The binder covers a patch of helix, strand and loop on a LytR/AlgR family response regulator transcription factor from Gammaproteobacteria. Arginine and lysine side chains line this surface, with a histidine, serines and a leucine among them, and the 63-residue helical minibinder lies across it. All structures and outcomes here come from computation, and none has been measured at the bench.

Target sequence: MEYKLAQSSQKQTPKALTLNSSGKREKVSTLDIFYCKASGDYVELYLKDKQMKLFSGSLKKLESELPSTFLRVHRSYLVNLDQVQSLISEAGGGNLIMSNDEQVPVSRRLMPSVRSAVS

Starting binder: MSPEDEARVRRVLDEFMAEARADGATEPVTDDELEFYREFWPELRAMSDEQWALFVRLLRERQ

Modelled complex:
Amino acid sequence: MEYKLAQSSQKQTPKALTLNSSGKREKVSTLDIFYCKASGDYVELYLKDKQMKLFSGSLKKLESELPSTFLRVHRSYLVNLDQVQSLISEAGGGNLIMSNDEQVPVSRRLMPSVRSAVS
Amino acid sequence: MSPEDEARVRRVLDEFMAEARADGATEPVTDDELEFYREFWPELRAMSDEQWALFVRLLRERQ
Repeated sequence: MEYKLAQSSQKQTPKALTLNSSGKREKVSTLDIFYCKASGDYVELYLKDKQMKLFSGSLKKLESELPSTFLRVHRSYLVNLDQVQSLISEAGGGNLIMSNDEQVPVSRRLMPSVRSAVS
Repeated sequence: MSPEDEARVRRVLDEFMAEARADGATEPVTDDELEFYREFWPELRAMSDEQWALFVRLLRERQ
């Protein structure tokens, strides 16, 4: 009981991410985010139903605001492990296949830790 | 820093640039990405602050 209570009361992160644009504030459920891709000054959030939204900030900032189920697998990609279907190993790295069949590259040096995290 | 330390930094930089090119990266490496690489790349993590400063300076000169 104590061990489980300690786990359940351990770090809680918001289940929603707040986006701000043009005077509008929007909340996005983190359960709906499949992966994040850094692109110039923004991070693209790829959501269920083929939706994409922009986050103003860095992948490092996103890591601090998202649940621990999100893992950085590449200099430009942060993935929701709960949405990963499979991992394909290739020479020079790999690719994650997301549950919506989109692919995310994995840096070669991170393959051991990513393989462990998805197994 | 010693000439040996500097030579090692330059060698590590060459390896870093080669790996980034193989990864298909065409954009300059951002400070956020550098912090990320330093966390898991042993040769970068082992650098002293002085070596790291040289590494970053040389990287920016090549980009």

Each design makes one or more swaps in the template, meaning the best binder so far, and is compared with it.

## Design 1: p.Glu33Lys + p.Glu43Lys

Glu33, in the binder's second helix, lies against the target's Arg75 and forms a salt bridge with it. Glu43, in the third helix, only grazes target Arg109. Assuming the binder acquires both lysines, the complex is predicted to be far less stable.

No reliable binding pose emerges. Two negative charges turn positive beside arginines, so repulsion is a likely cause, though the swaps cannot be judged separately. The starting binder remains the template.

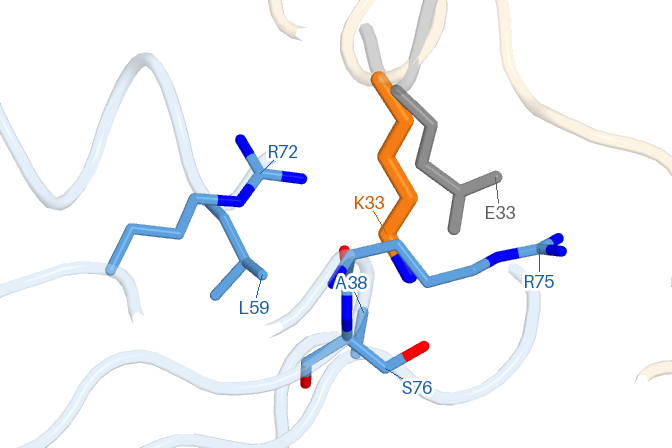
The p.Glu33Lys variant is laid onto the earlier pose near target Arg72 and Arg75, with the old side chain gray, the new one orange and target residues blue. Each close-up shows one of several predicted models, with close polar atoms joined by dashes; the discussion ignores those that don't recur across predictions.

## Design 2: p.Glu27Arg

Glu27 sits in the loop between the binder's first two helices, where its backbone hydrogen-bonds to target Arg75. Predicted affinity for the p.Glu27Arg variant goes up.

The new arginine places a positive charge close to Arg75, which would ordinarily be unfavorable, so the contacts do not explain the gain. Arg27 joins the template.

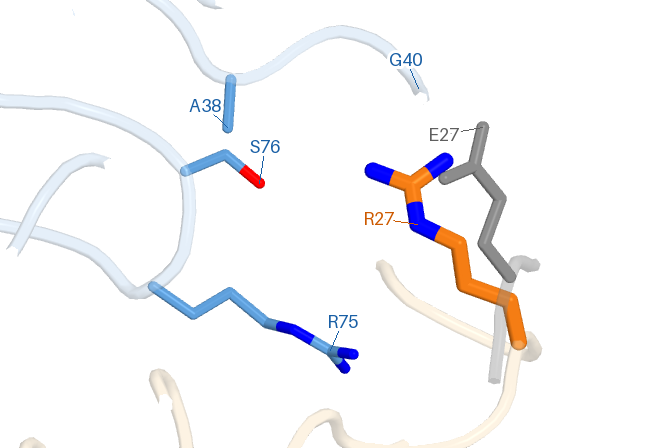
The p.Glu27Arg swap is shown with target Arg75 and Ser76.

## Design 3: p.Glu33Tyr + p.Phe36Tyr

Binder Glu33 pairs with target Arg75, while Phe36, a turn further along the second helix, nestles among target Arg72, His74, Arg75 and Leu110. The two tyrosines leave a much weaker binder in the prediction.

The model cannot place this variant with confidence. One swap removes a complementary charge and the other adds a hydroxyl to a closely surrounded ring, and either could be costly. Neither is kept.

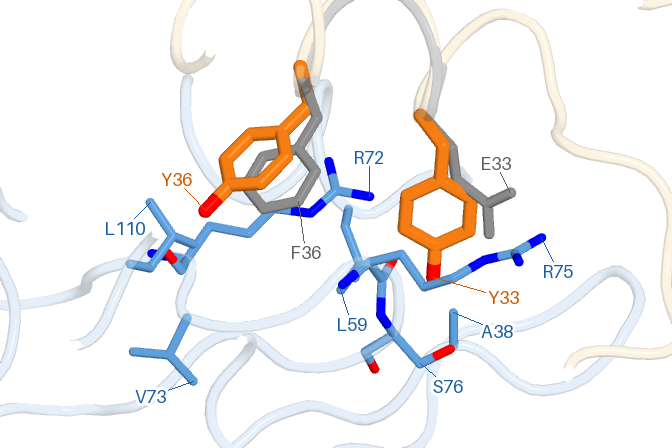
The p.Glu33Tyr + p.Phe36Tyr variant is overlaid on the earlier pose beside target Arg72, Arg75 and Leu110.

## Design 4: p.Asp32Glu + p.Phe36Ala

Asp32, in the binder's second helix, touches target Ser58, hydrogen-bonds to the backbone of Lys60 and forms a salt bridge with Arg72. Binder Phe36 rests against the stretch from Arg72 to Arg75 and against Leu110. Given these swaps, the variant is expected to fall far short of the template in binding the target.

There is no dependable pose to inspect. Alanine probably leaves a hollow where the ring was, and the longer glutamate may also misplace its charge. The template stands.

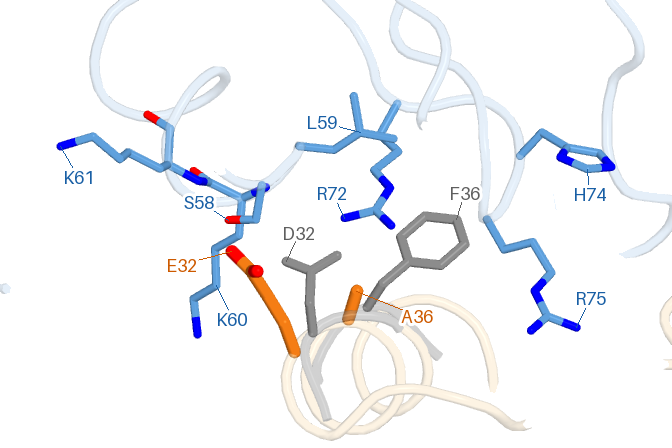
The p.Asp32Glu + p.Phe36Ala variant is superimposed on the earlier pose, with target Ser58, Lys60, Arg72 and Arg75.

## Design 5: p.Ala25Lys + p.Tyr37Trp

The binder's loop residue Ala25 and its second-helix residue Tyr37 both lean on target Arg75. With this pair of swaps, predicted affinity is severely compromised.

The variant finds no convincing position on the target. Both replacements are larger and one is positive, so crowding or repulsion around Arg75 is plausible. Both are discarded.

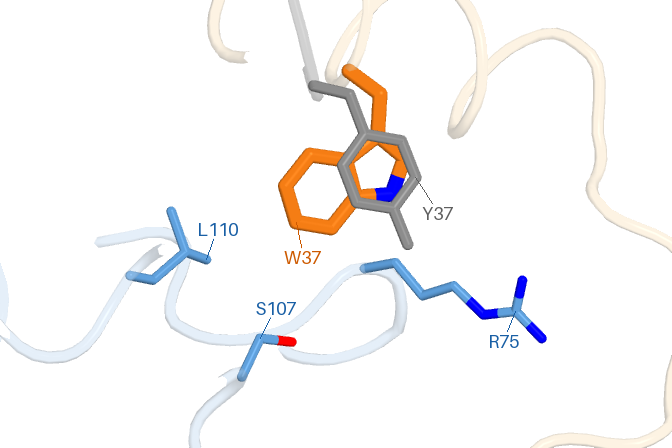
The p.Tyr37Trp swap appears with target Arg75, Ser107 and Leu110.

## Design 6: p.Ala25Tyr

Here Ala25, the small binder loop residue against target Arg75, changes alone. If the binder takes on this tyrosine, the modelled complex is less stable.

Tyr25 reaches both His74 and Arg75 on the target, but binder Asp23 loses its backbone hydrogen bond to His74. A larger side chain may gain contact at the price of disturbing the loop. Ala25 stays.

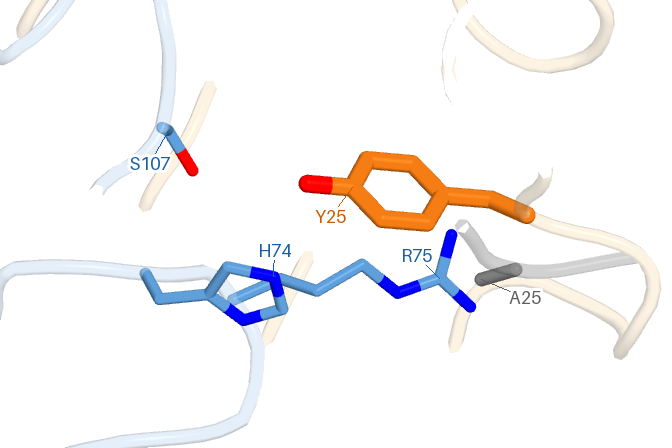
The p.Ala25Tyr swap is drawn beside target His74 and Arg75.

## Design 7: p.Glu19Gln + p.Arg27Lys

Glu19, in the binder's first helix, forms salt bridges with target Arg108 and Arg109 and lies against the latter. Binder Arg27 sits near target Arg75. Computed affinity for this variant drops sharply.

No trustworthy pose results. Neutral glutamine cannot form those salt bridges, a reasonable explanation, although lysine may also be a poor substitute for Arg27. The template is unchanged.

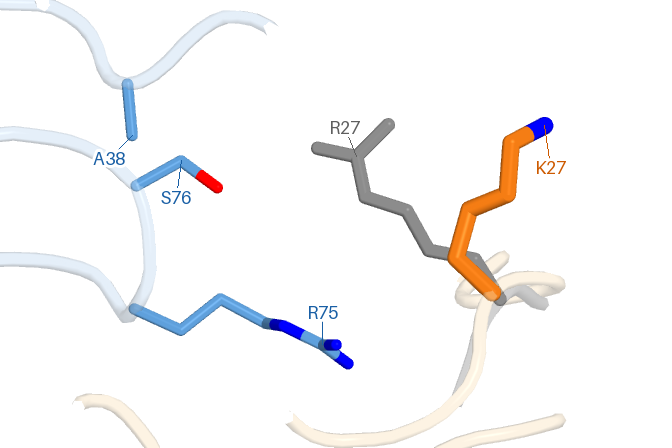
The p.Arg27Lys swap is shown near target Arg75 and Ser76.

## Design 8: p.Val12Leu + p.Glu19Asp

Both positions lie in the binder's first helix. Val12 has no lasting contact with the target, while Glu19 pairs with target Arg108 and Arg109. Together the swaps leave a stronger binder, as modelled.

Asp19 keeps both salt bridges with a shorter side chain, and Leu12 still makes no regular contact. Binder Asp23 gains a hydrogen bond to the backbone of Arg108, while binder Pro28 loses its backbone bond to Arg75. The shorter acid may let this end sit closer, though leucine could contribute through the binder's own fold. Both enter the template.

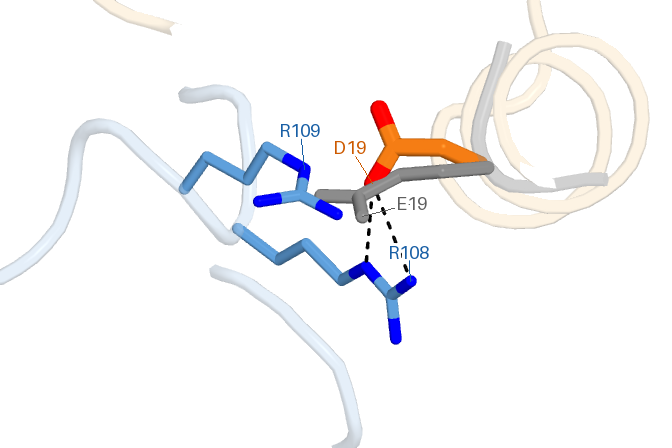
The p.Glu19Asp swap is pictured with target Arg108 and Arg109.

## Design 9: p.Asp23Glu + p.Trp41Val

Binder loop residue Asp23 now touches target Ser107 and hydrogen-bonds to it and to the backbone of Arg108. Trp41, just past the binder's second helix, lies against target Arg109. With both replaced, the variant is expected to bind far less well than the template.

The prediction yields no clear pose. Lengthening the acid could upset its hydrogen bonds, and valine offers arginine much less surface than tryptophan does. Neither swap is retained.

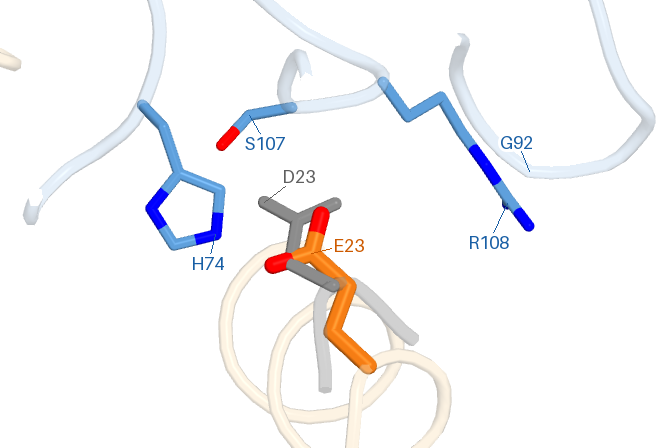
The p.Asp23Glu swap is shown among target His74, Ser107 and Arg108.

## Design 10: p.Phe36Leu

The ring of binder Phe36 contacts target Arg72, His74, Arg75 and Leu110. Predicted affinity with leucine in its place is compromised.

Leu36 holds on to Arg72 and Leu110 but loses His74 and Arg75. Binder Pro28 regains its backbone bond to Arg75, but Val29 loses touch with that residue, and Asp23 loses its bond to the Arg108 backbone. The site seems to suit a flat, unsubstituted ring, consistent with the paired swaps to tyrosine and alanine. Phe36 stays.

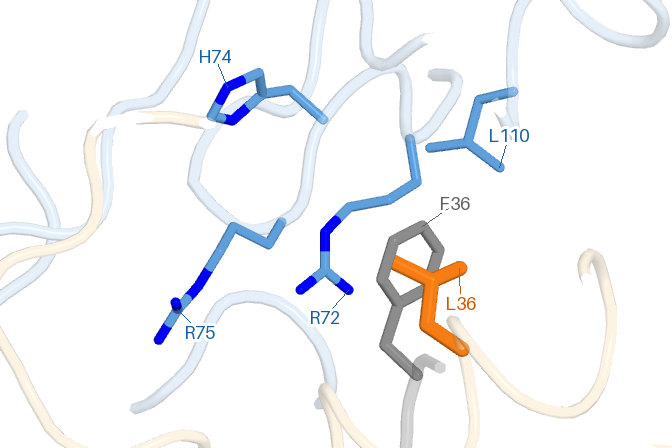
The p.Phe36Leu swap is surrounded by target Arg72, His74, Arg75 and Leu110.

## Design 11: p.Val29Phe + p.Glu33Asp

Binder loop residue Val29 rests on target Arg75, and binder Glu33 both touches it and pairs with its charge. Assuming the binder acquires these swaps, the predicted complex is less stable.

Phe29 and Asp33 maintain those contacts, and Asp33 adds a salt bridge to target Arg72. Binder Arg27 also settles against Arg75, and Pro28 bonds to it through its backbone. These apparent gains leave the decline unexplained, and the template stays as it is.

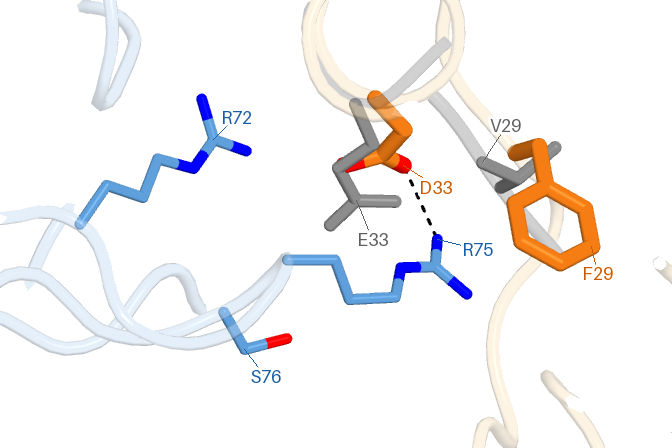
The p.Val29Phe + p.Glu33Asp swaps are drawn with target Arg72, Arg75 and Ser76.

## Design 12: p.Phe16Val + p.Glu33Asp

Phe16, in the binder's first helix, makes no consistent target contact, and Glu33 still pairs with target Arg75. Predicted affinity for this combination goes up.

Asp33 again bridges Arg72 and Arg75, while Val16 stays clear of the target. Binder Ala20 now touches Arg75 and bonds to it through its backbone, and Arg27 hydrogen-bonds to the Arg75 backbone. In exchange, binder Asp19 loses its salt bridge to Arg109, and Asp23 leaves Ser107.

Since Asp33 also appears in the previous design, its partner swap matters. Removing the ring at 16 may let the first helix resettle. Both swaps go into the template.

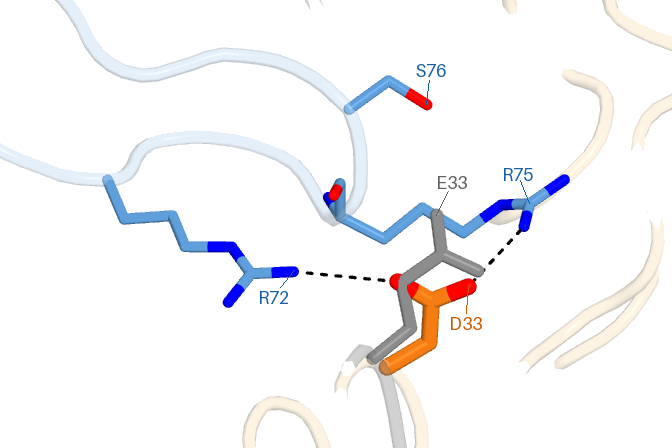
The p.Glu33Asp swap is shown beside target Arg72 and Arg75.

## Design 13: p.Glu39Arg + p.Trp41Val

Glu39, in the binder's second helix, has no persistent target contact, while Trp41 lies against target Arg109. These swaps leave a far weaker binder by prediction.

The pose shifts. Arg39 forms a salt bridge with target Glu63, Val41 still touches Arg109, and binder Asp19 pairs with Arg109 again. However, binder Phe40 loses Arg109 and Ala20 loses its backbone bond to Arg75. Both designs with Val41 fare badly, suggesting that tryptophan helps seat the binder, though it is never changed alone. The template stands.

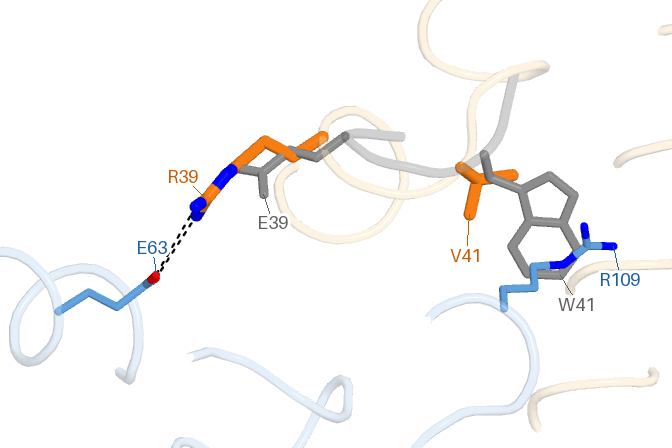
The p.Glu39Arg + p.Trp41Val swaps appear with target Glu63 and Arg109.

## Design 14: p.Asp23Glu + p.Phe40Gly

In this template, binder Asp23 touches and hydrogen-bonds to target Tyr77. Phe40, at the end of the binder's second helix, covers target Arg109 and Leu110. Given both swaps, the variant is expected to fall well behind the template in binding.

Glu23 rests on and bonds to Ser107 instead, and Gly40 only brushes Arg109. Binder Asp19 gains a salt bridge with Arg108 and Ala25 meets Arg75, but Ala20 loses its hold on Arg75, and Arg27 approaches the like-charged Arg72. The longer acid may pull the loop out of position, though the missing ring could also matter. The pair is dropped.

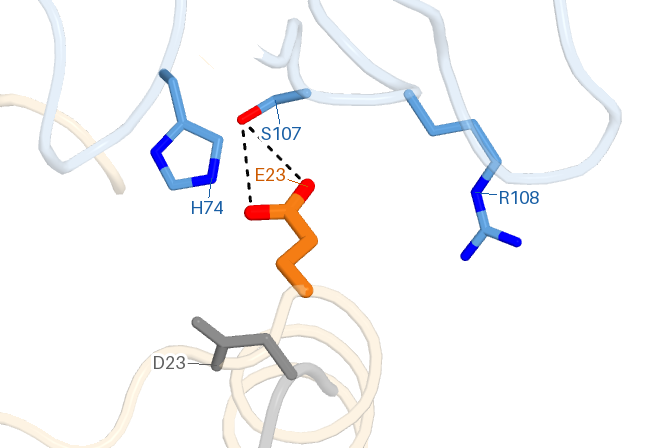
The p.Asp23Glu swap is shown near target His74, Ser107 and Arg108, with the old binder laid onto the new pose.

## Design 15: p.Val29Phe + p.Phe40Gly

Binder Val29 now scarcely reaches target Arg75, while Phe40 lies on target Arg109 and Leu110. Predicted affinity for this pair is improved.

Phe29 rests against Arg75, and Gly40 retains only faint contact with Arg109 and Leu110. Binder Phe36 extends to target Val73 and Ser107, and Asp19 bonds to the Arg108 backbone, although Ala20 loses its backbone bond to Arg75.

One ring arrives as another leaves, perhaps letting Phe36 settle deeper. Each swap has appeared in a poorer design, so their value seems to depend on context. Tolerance of Gly40 here also points suspicion at Glu23 in the previous design. Both swaps join the template.

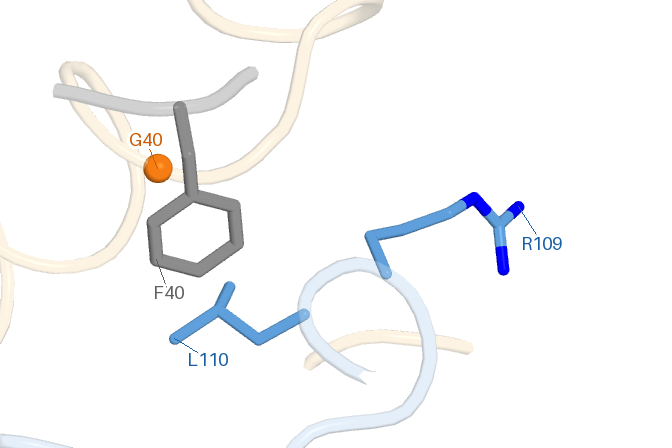
The p.Phe40Gly swap is pictured with target Arg109 and Leu110.

## Design 16: p.Ala25Asp

Binder loop residue Ala25 is now just within reach of target Arg75. Should the binder acquire this aspartate, the complex is predicted to be much less stable.

Asp25 hydrogen-bonds to target Ser76, but binder Asp23 loses Tyr77 and Arg27 loses its bond to the Arg75 backbone. Designs with lysine, tyrosine and aspartate here all do worse, suggesting that the loop needs a small residue regardless of charge. Ala25 stays.

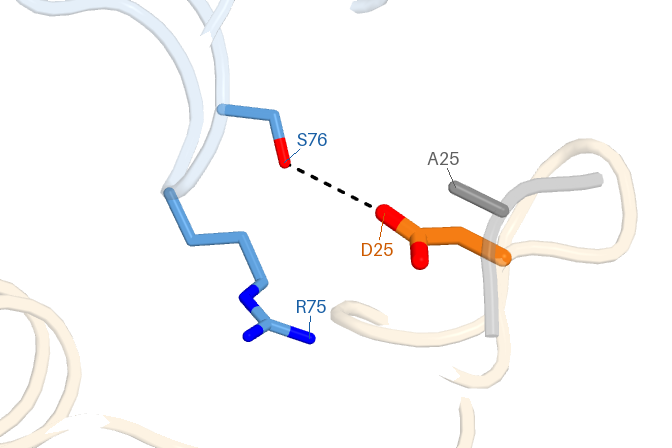
The p.Ala25Asp swap is shown with target Arg75 and Ser76.

## What this target wants

The best binder overall is design 15, which carries p.Val12Leu + p.Phe16Val + p.Glu19Asp + p.Glu27Arg + p.Val29Phe + p.Glu33Asp + p.Phe40Gly. It is predicted to bind far better than the starting design, with a confidently modelled interface.

Final binder: MSPEDEARVRRLLDEVMADARADGATRPFTDDDLEFYREGWPELRAMSDEQWALFVRLLRERQ

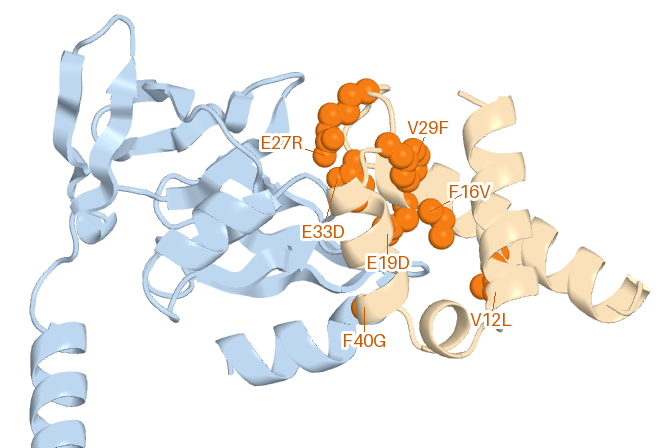
The whole final complex shows the target in pale blue and the binder in pale orange, with side chains that differ from the start as orange spheres.

The predictions favor a binder that surrounds target Arg75, here with Ala20, Arg27, the Pro28 backbone, Phe29, Asp33, Phe36 and Tyr37. Phenylalanine at 36 appears to be the anchor, spanning target Arg72 to Arg75 and reaching Ser107 and Leu110. Arginine at 27 is favored despite its charge, and ends up hydrogen-bonding to target Arg75 and Ser76.

Elsewhere, acids answer the target's positive charges: binder Asp32 and Asp33 meet Arg72, Glu35 meets Lys60, and Glu15 and Glu43 meet Arg109, on which Trp41 also rests. Short acids suit binder positions 19 and 23, with Asp19 bonding to target Ser107 and the Arg108 backbone, and Asp23 to Tyr77.

The predictions argue most directly against enlarging Ala25 or trading Phe36 for leucine. Paired swaps also caution against removing the charge at 19 or 33, lengthening Asp23 and shrinking Trp41. A new salt bridge or hydrogen bond is no guarantee of better predicted binding, so each is best weighed against the contacts it displaces.